# Side-chain requirements of a minibinder against HypC

The binder covers a surface of HypC where strands bearing several polar side chains meet loops that expose leucine, phenylalanine and methionine. The target is the archaeal hydrogenase isoenzymes formation protein HypC, and the binder is a helical miniprotein of 93 residues that approaches it with helices 1, 2 and 3.

Target sequence: MCISFPARIIRISDDGMRAEAESMIDGSMIDVNILFLPDTKVGDYIMVHAGVGVRVVSKEYAMRICSIFREQVI

Starting binder sequence: SDIERMKELLRAALRSGKRAAARILILVMTAFFYARGEERLLERASRLYQAPRIDYREVDRLLEELKERVREEGEEELLELIEAVERRIRAEQ

All structures and binding outcomes described here come from computation, and none has been measured. Each design is made from, and compared with, the best sequence so far, called the reference, which is at first the starting binder.

## 1. R5H

In binder helix 1, R5 rests against the target loop residues L35 and P38. With histidine in its place, predicted affinity is lower, and the complex cannot be modelled with confidence. Histidine is shorter and mostly uncharged, so it may be unable to reach along the loop as arginine does.

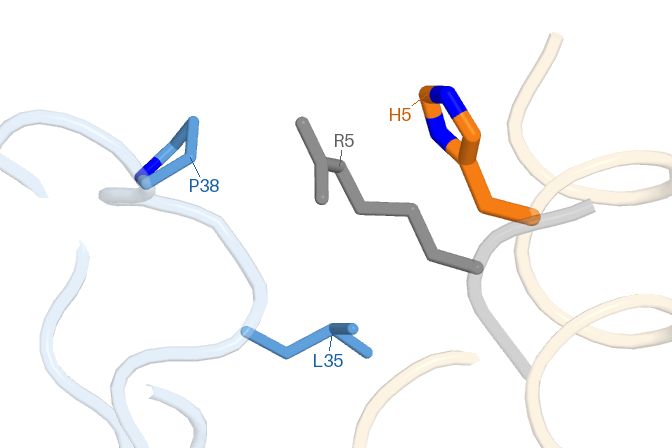
R5H beside target L35 and P38, with the old side chain in gray, the new one in orange and target residues in blue. Dashes in these pictures mark polar contacts in a single prediction; the description keeps to bonds found in a majority of the models.

## 2. A31H

This substitution puts histidine at binder A31, in helix 2, whose methyl group sits against target L35 and F36. The design underperforms in silico and yields no reliable binding geometry. A polar ring probably does not fit the small hydrophobic space that alanine occupies.

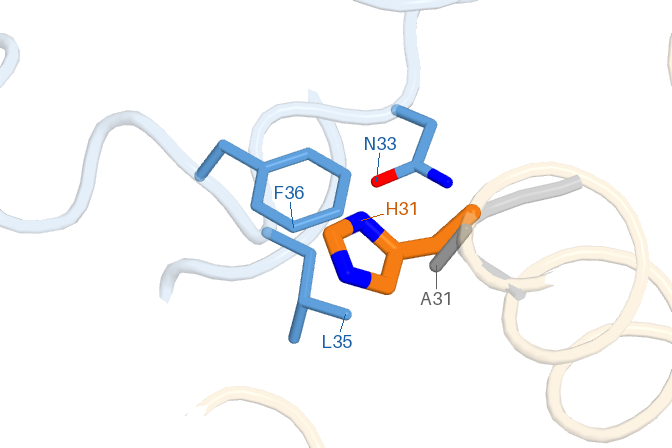
A31H, laid onto the reference pose, with target N33, L35 and F36.

## 3. E43D and S46F

Two residues of binder helix 3 change together: E43, which lies against target C2, and S46, which contacts target A50 and hydrogen-bonds to its backbone. The pair ranks lower, and its placement on the target is uncertain. Phenylalanine exchanges a hydroxyl for a bulky ring, while aspartate shortens the reach toward C2. Either could be responsible, and this design does not separate them.

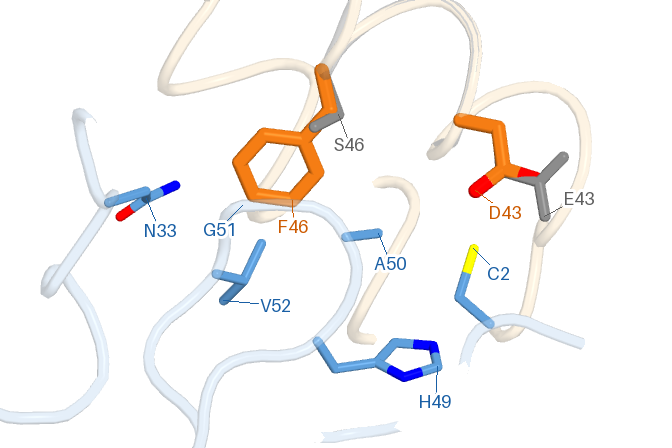
S46F and E43D, laid onto the reference pose, with target residues including C2, H49, A50 and G51.

## 4. L27F

Binder L27, in helix 2, lies against target R18 and N33 and makes a backbone hydrogen bond to N33. Phenylalanine here leaves predicted affinity essentially unchanged, and the substitution is not kept. The ring preserves these interactions, although binder A31 loses contact with target L35. The site appears to accommodate a larger hydrophobic group without profiting from it.

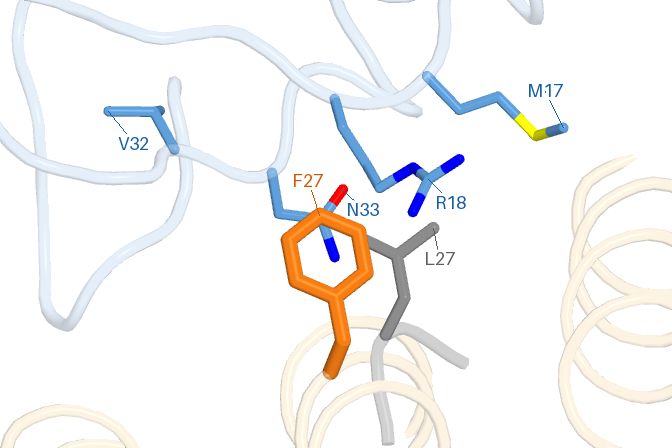
L27F with target M17, R18, V32 and N33.

## 5. D2W

Near the start of binder helix 1, tryptophan replaces D2, an aspartate that sits against target F36. Predicted affinity is higher, and this design becomes the reference. W2 contacts both L35 and F36 of the target, while binder L9 gives up its contact with L35. A broad indole ring is plausibly a better neighbor for this hydrophobic loop than a carboxylate, which is costly to shield from water.

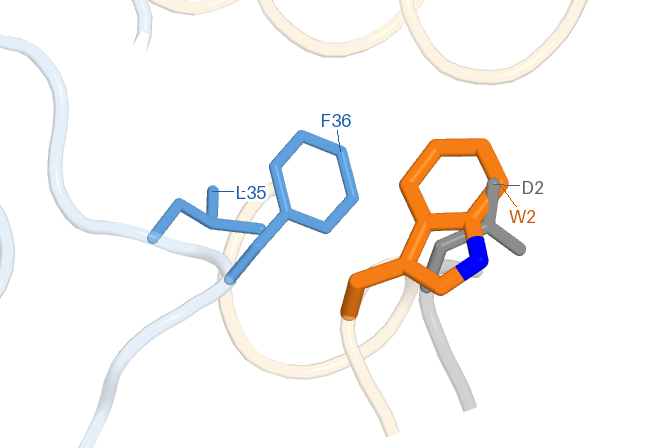
D2W with target L35 and F36.

## 6. S46N

Asparagine replaces binder S46, the helix 3 residue that hydrogen-bonds to the backbone of target A50. The design ranks about level with the reference, so serine stays. N46 still lies against A50 but lacks the hydrogen bond, which suggests that this bond is dispensable when a modest polar side chain fills the space.

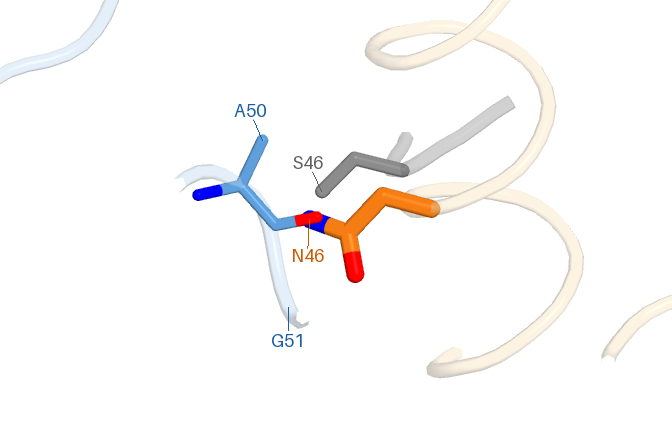
S46N with target A50 and G51.

## 7. L27A and Q50R

This design trims binder L27, which contacts target R18 and N33, and puts arginine at Q50 in helix 3, which hydrogen-bonds to the backbone of target D31. It underperforms the reference in silico.

A27 keeps the backbone hydrogen bond to N33 and meets target M17, but the side-chain packing against R18 and N33 is gone. R50 loses the bond to D31 and only grazes target A50, and binder T30 no longer hydrogen-bonds to N33. The hold on the target's strands seems to loosen, though neither substitution can be blamed alone.

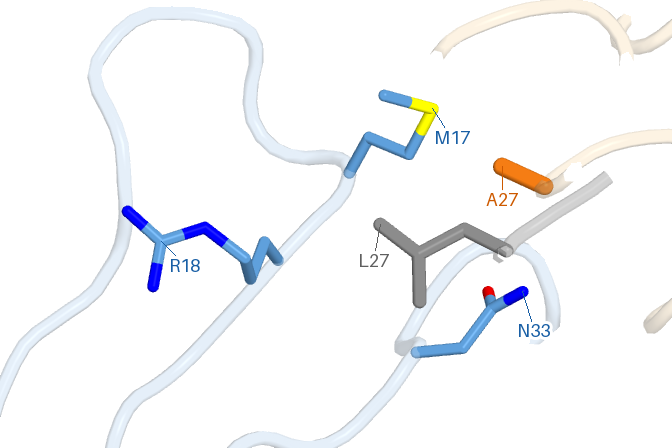
L27A with target M17, R18 and N33.

## 8. E39P

Binder E39, early in helix 3, forms a hydrogen bond with target H49. The proline variant ranks lower, with no dependable model of the complex. Proline has no side-chain group that can bond to histidine, and it also constrains the backbone, so both effects may contribute.

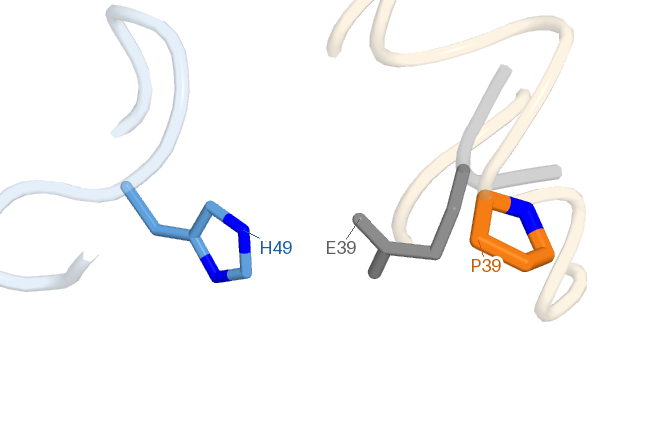
E39P with target H49.

## 9. M6E

In the reference, M6 of binder helix 1 lies against target L35. With glutamate there, predicted affinity is far lower, and the binder's position on the target is unresolved. A likely cause is the negative charge introduced beside a hydrophobic loop, where a carboxylate would shed water without finding a partner.

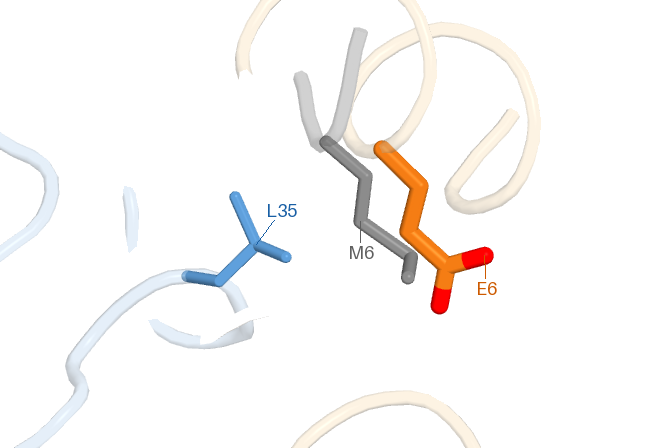
M6E with target L35.

## 10. E39G

Glycine now replaces binder E39, the hydrogen-bond partner of target H49. The design underperforms in silico by a wide margin and gives no trustworthy bound arrangement. Glycine and proline both remove the carboxylate, which points to a role for the bond to H49. The larger penalty for glycine may reflect added flexibility, since proline is often tolerated in the first turn of a helix whereas glycine can let it fray.

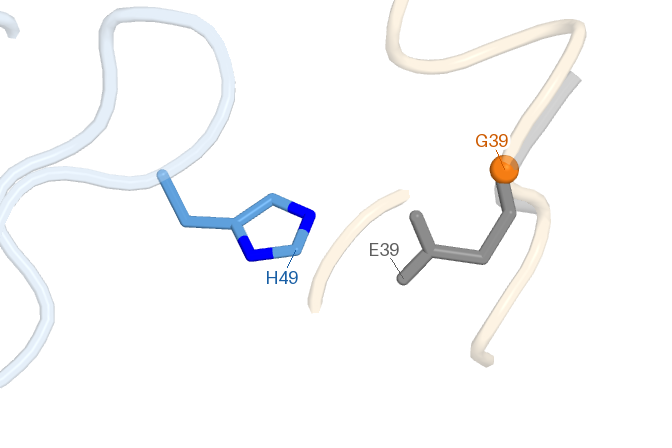
E39G with target H49.

## 11. T30Q

Binder T30, in helix 2, hydrogen-bonds to N33 on a target strand. The glutamine variant ranks far higher and becomes the reference, carrying D2W with it. Q30 retains the bond to N33, and binder E39 now packs against target H49. The longer amide may reach N33 with better geometry, and glutamine suits a helix better than β-branched threonine. The modest change in contacts does not by itself explain so large a gain.

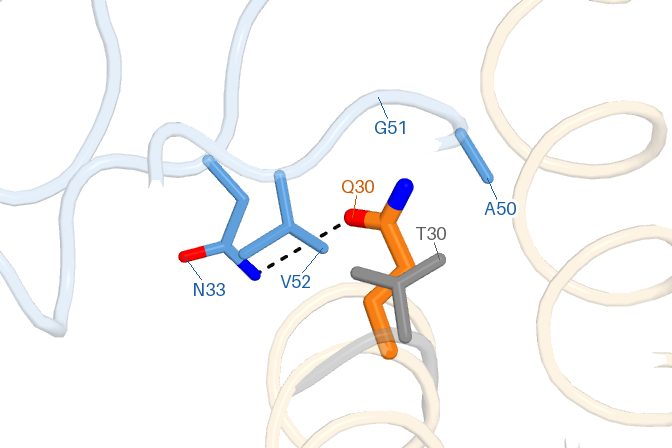
T30Q with target N33, A50, G51 and V52.

## 12. R23K

Lysine replaces R23, a residue of binder helix 2 with no persistent target contact in the reference. Predicted affinity is about the same, and arginine is retained. K23 likewise finds no lasting partner, so exchanging one positive side chain for another presumably leaves the interface undisturbed.

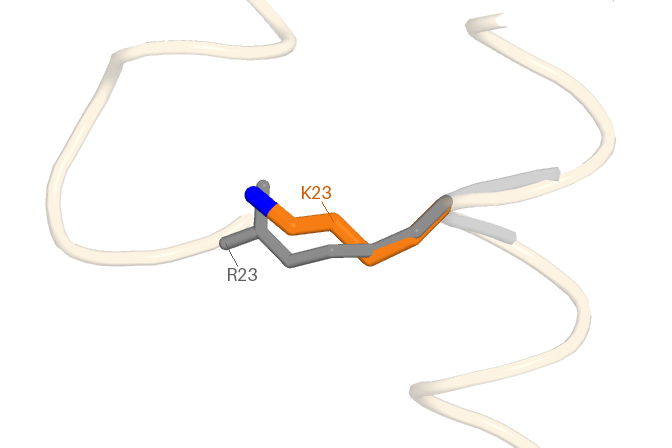
R23K, with no target residue near enough to be drawn.

## 13. R5M and E43Q

In the reference, binder R5 lies along target L35 and P38 and hydrogen-bonds to the L35 backbone, while binder E43 only brushes target C2. Changing them to methionine and glutamine gives a design that ranks lower.

M5 keeps the packing against L35 but loses P38 and the hydrogen bond, and Q43 makes marginal contact with target C2 and A50. Elsewhere, binder L27 and Y49 gain contacts with target M17 and R18, respectively, while binder A31 and Y34 lose theirs with target L35 and V52. The substitutions are not isolated, but the result agrees with R5H in suggesting that position 5 benefits from arginine's combination of length and a hydrogen-bonding tip.

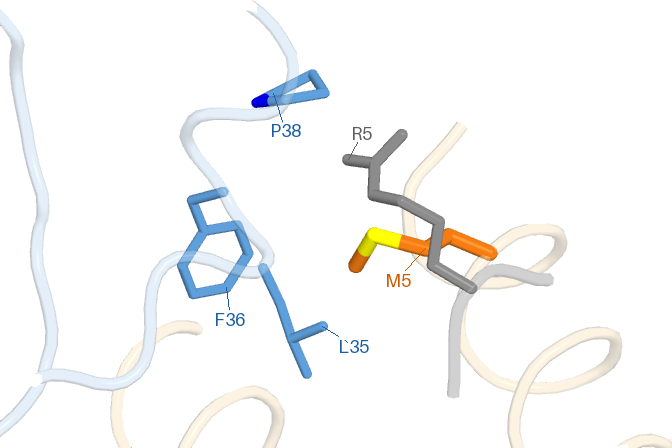
R5M with target L35, F36 and P38.

## 14. L9F and Q30I

Binder L9, in helix 1, contacts target M17, and binder Q30 hydrogen-bonds to target N33. With phenylalanine and isoleucine at these positions, predicted affinity is far lower, and no convincing complex emerges. Isoleucine cannot make the side-chain bond to N33 and brings β-branching back to position 30. That is a plausible cause, although this design alone cannot exclude an effect of the ring at position 9.

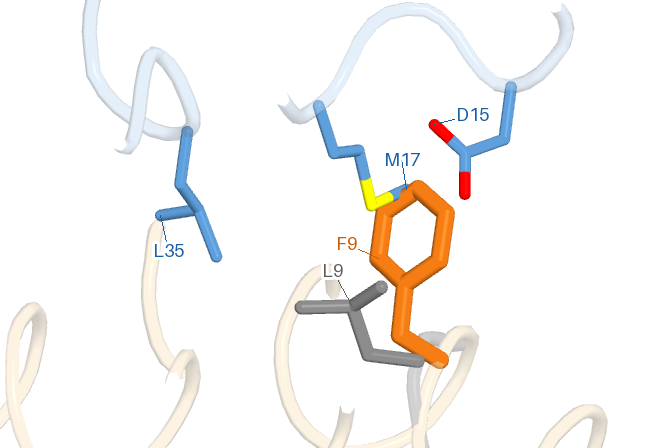
L9F, laid onto the reference pose, with target D15, M17 and L35.

## 15. M6S

Serine replaces binder M6, which in the present reference makes only glancing contact with target L35. The design outperforms the reference in silico and takes its place.

S6 is equally peripheral, and the contacts change elsewhere. Binder R23 forms a salt bridge with target D31, and Q30 takes over from binder Y34 against target V52. A smaller residue may let the binder settle differently, although the local contact does not explain the gain. Since serine is favored where glutamate is heavily penalized, the M6E result more likely reflects the added charge than the missing methionine.

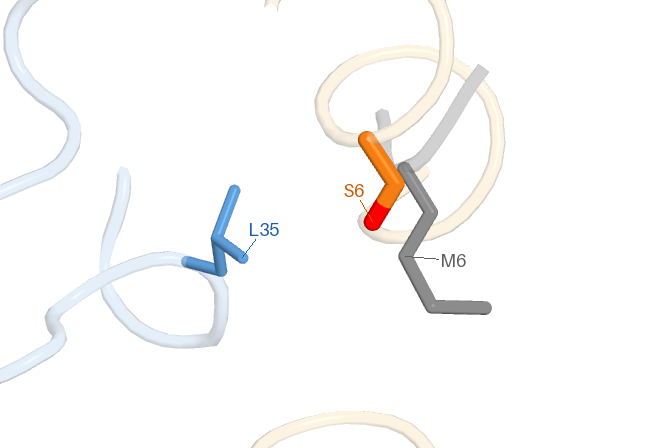
M6S with target L35.

## 16. E43D

Binder E43 now lies against target C2 and hydrogen-bonds to its backbone. Shortening it to aspartate makes no appreciable difference to the ranking, and the reference stands. D43 loses the bond and only skims target C2 and A50, so the interaction with C2 appears to contribute little. This makes S46F the likelier source of the decline in design 3, though the surrounding sequence differs.

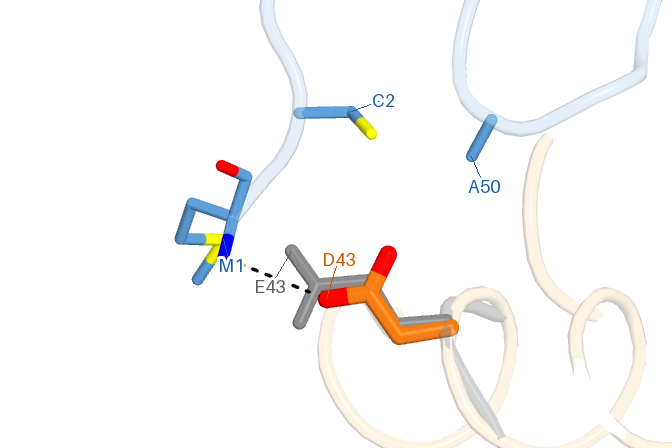
E43D with target M1, C2 and A50.

## 17. L9F and E43S

Phenylalanine replaces binder L9, which now contacts target M17 and L35, and serine replaces binder E43, the partner of target C2. Predicted affinity is higher, and both substitutions are carried forward.

F9 keeps the contacts with M17 and L35, whereas S43 has no lasting contact with the target. Binder I24 and L27 also close against M17, and binder Y49 gains a hydrogen bond to target R18. In exchange, binder R5 loses a contact with M17, and the salt bridge from R23 to target D31 disappears. Better hydrophobic enclosure of M17 is a reasonable explanation, but the credit belongs to the pair. Because F9 is accommodated here, Q30I becomes the more probable cause of the large drop in design 14.

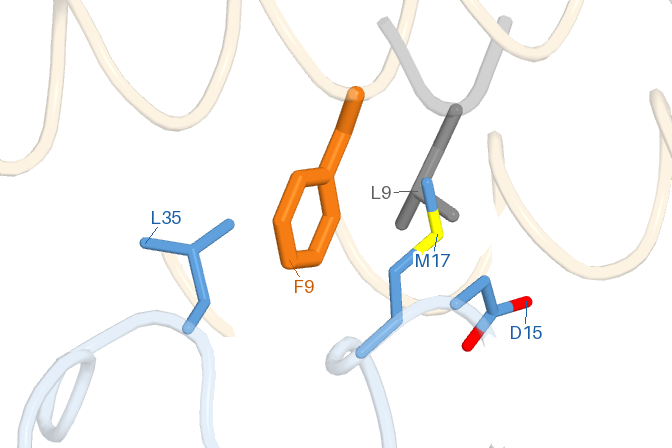
L9F with target D15, M17 and L35.

## The resulting interface

Design 17 is the best overall. It carries D2W, M6S, L9F, T30Q and E43S, ranks far higher than the starting binder, and has a confidently predicted interface.

Final binder sequence: SWIERSKEFLRAALRSGKRAAARILILVMQAFFYARGEERLLSRASRLYQAPRIDYREVDRLLEELKERVREEGEEELLELIEAVERRIRAEQ

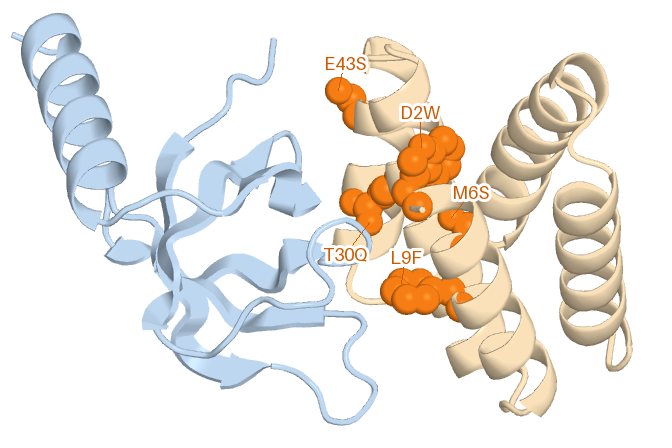
The whole final complex, with the target in pale blue, the binder in pale orange and side chains that differ from the start as orange spheres.

Over the target's hydrophobic loops, the predictions favor nonpolar side chains sized to the available space. Binder W2 covers target F36, F9 spans target M17 and L35, and I24 and L27 help enclose M17. Binder position 31, close against L35 and F36, fares better with alanine than with histidine. At position 5, arginine is preferred, reaching both target P38 and the L35 backbone, while neighboring position 6 does best with small, neutral serine.

Along the target's strands, the predictions favor hydrogen-bonding groups supported by packing. Glutamine at binder position 30, facing target N33, gives the most pronounced improvement. Binder E39 pairs with target H49, and Y49 with target R18, while position 27 accepts leucine or phenylalanine. Binder Y34 lies against target F36, H49 and V54, and L42 against target A50, but these two, like Y49, are untested by substitution. Binder positions 23, 43 and 46 tolerate conservative polar changes.

The predictions argue against histidine at binder position 5 or 31, glutamate at 6, and proline or glycine at 39. With less certainty, because each is tested only in a pair, they also disfavor methionine at 5, alanine at 27, isoleucine at 30, phenylalanine at 46 and arginine at 50.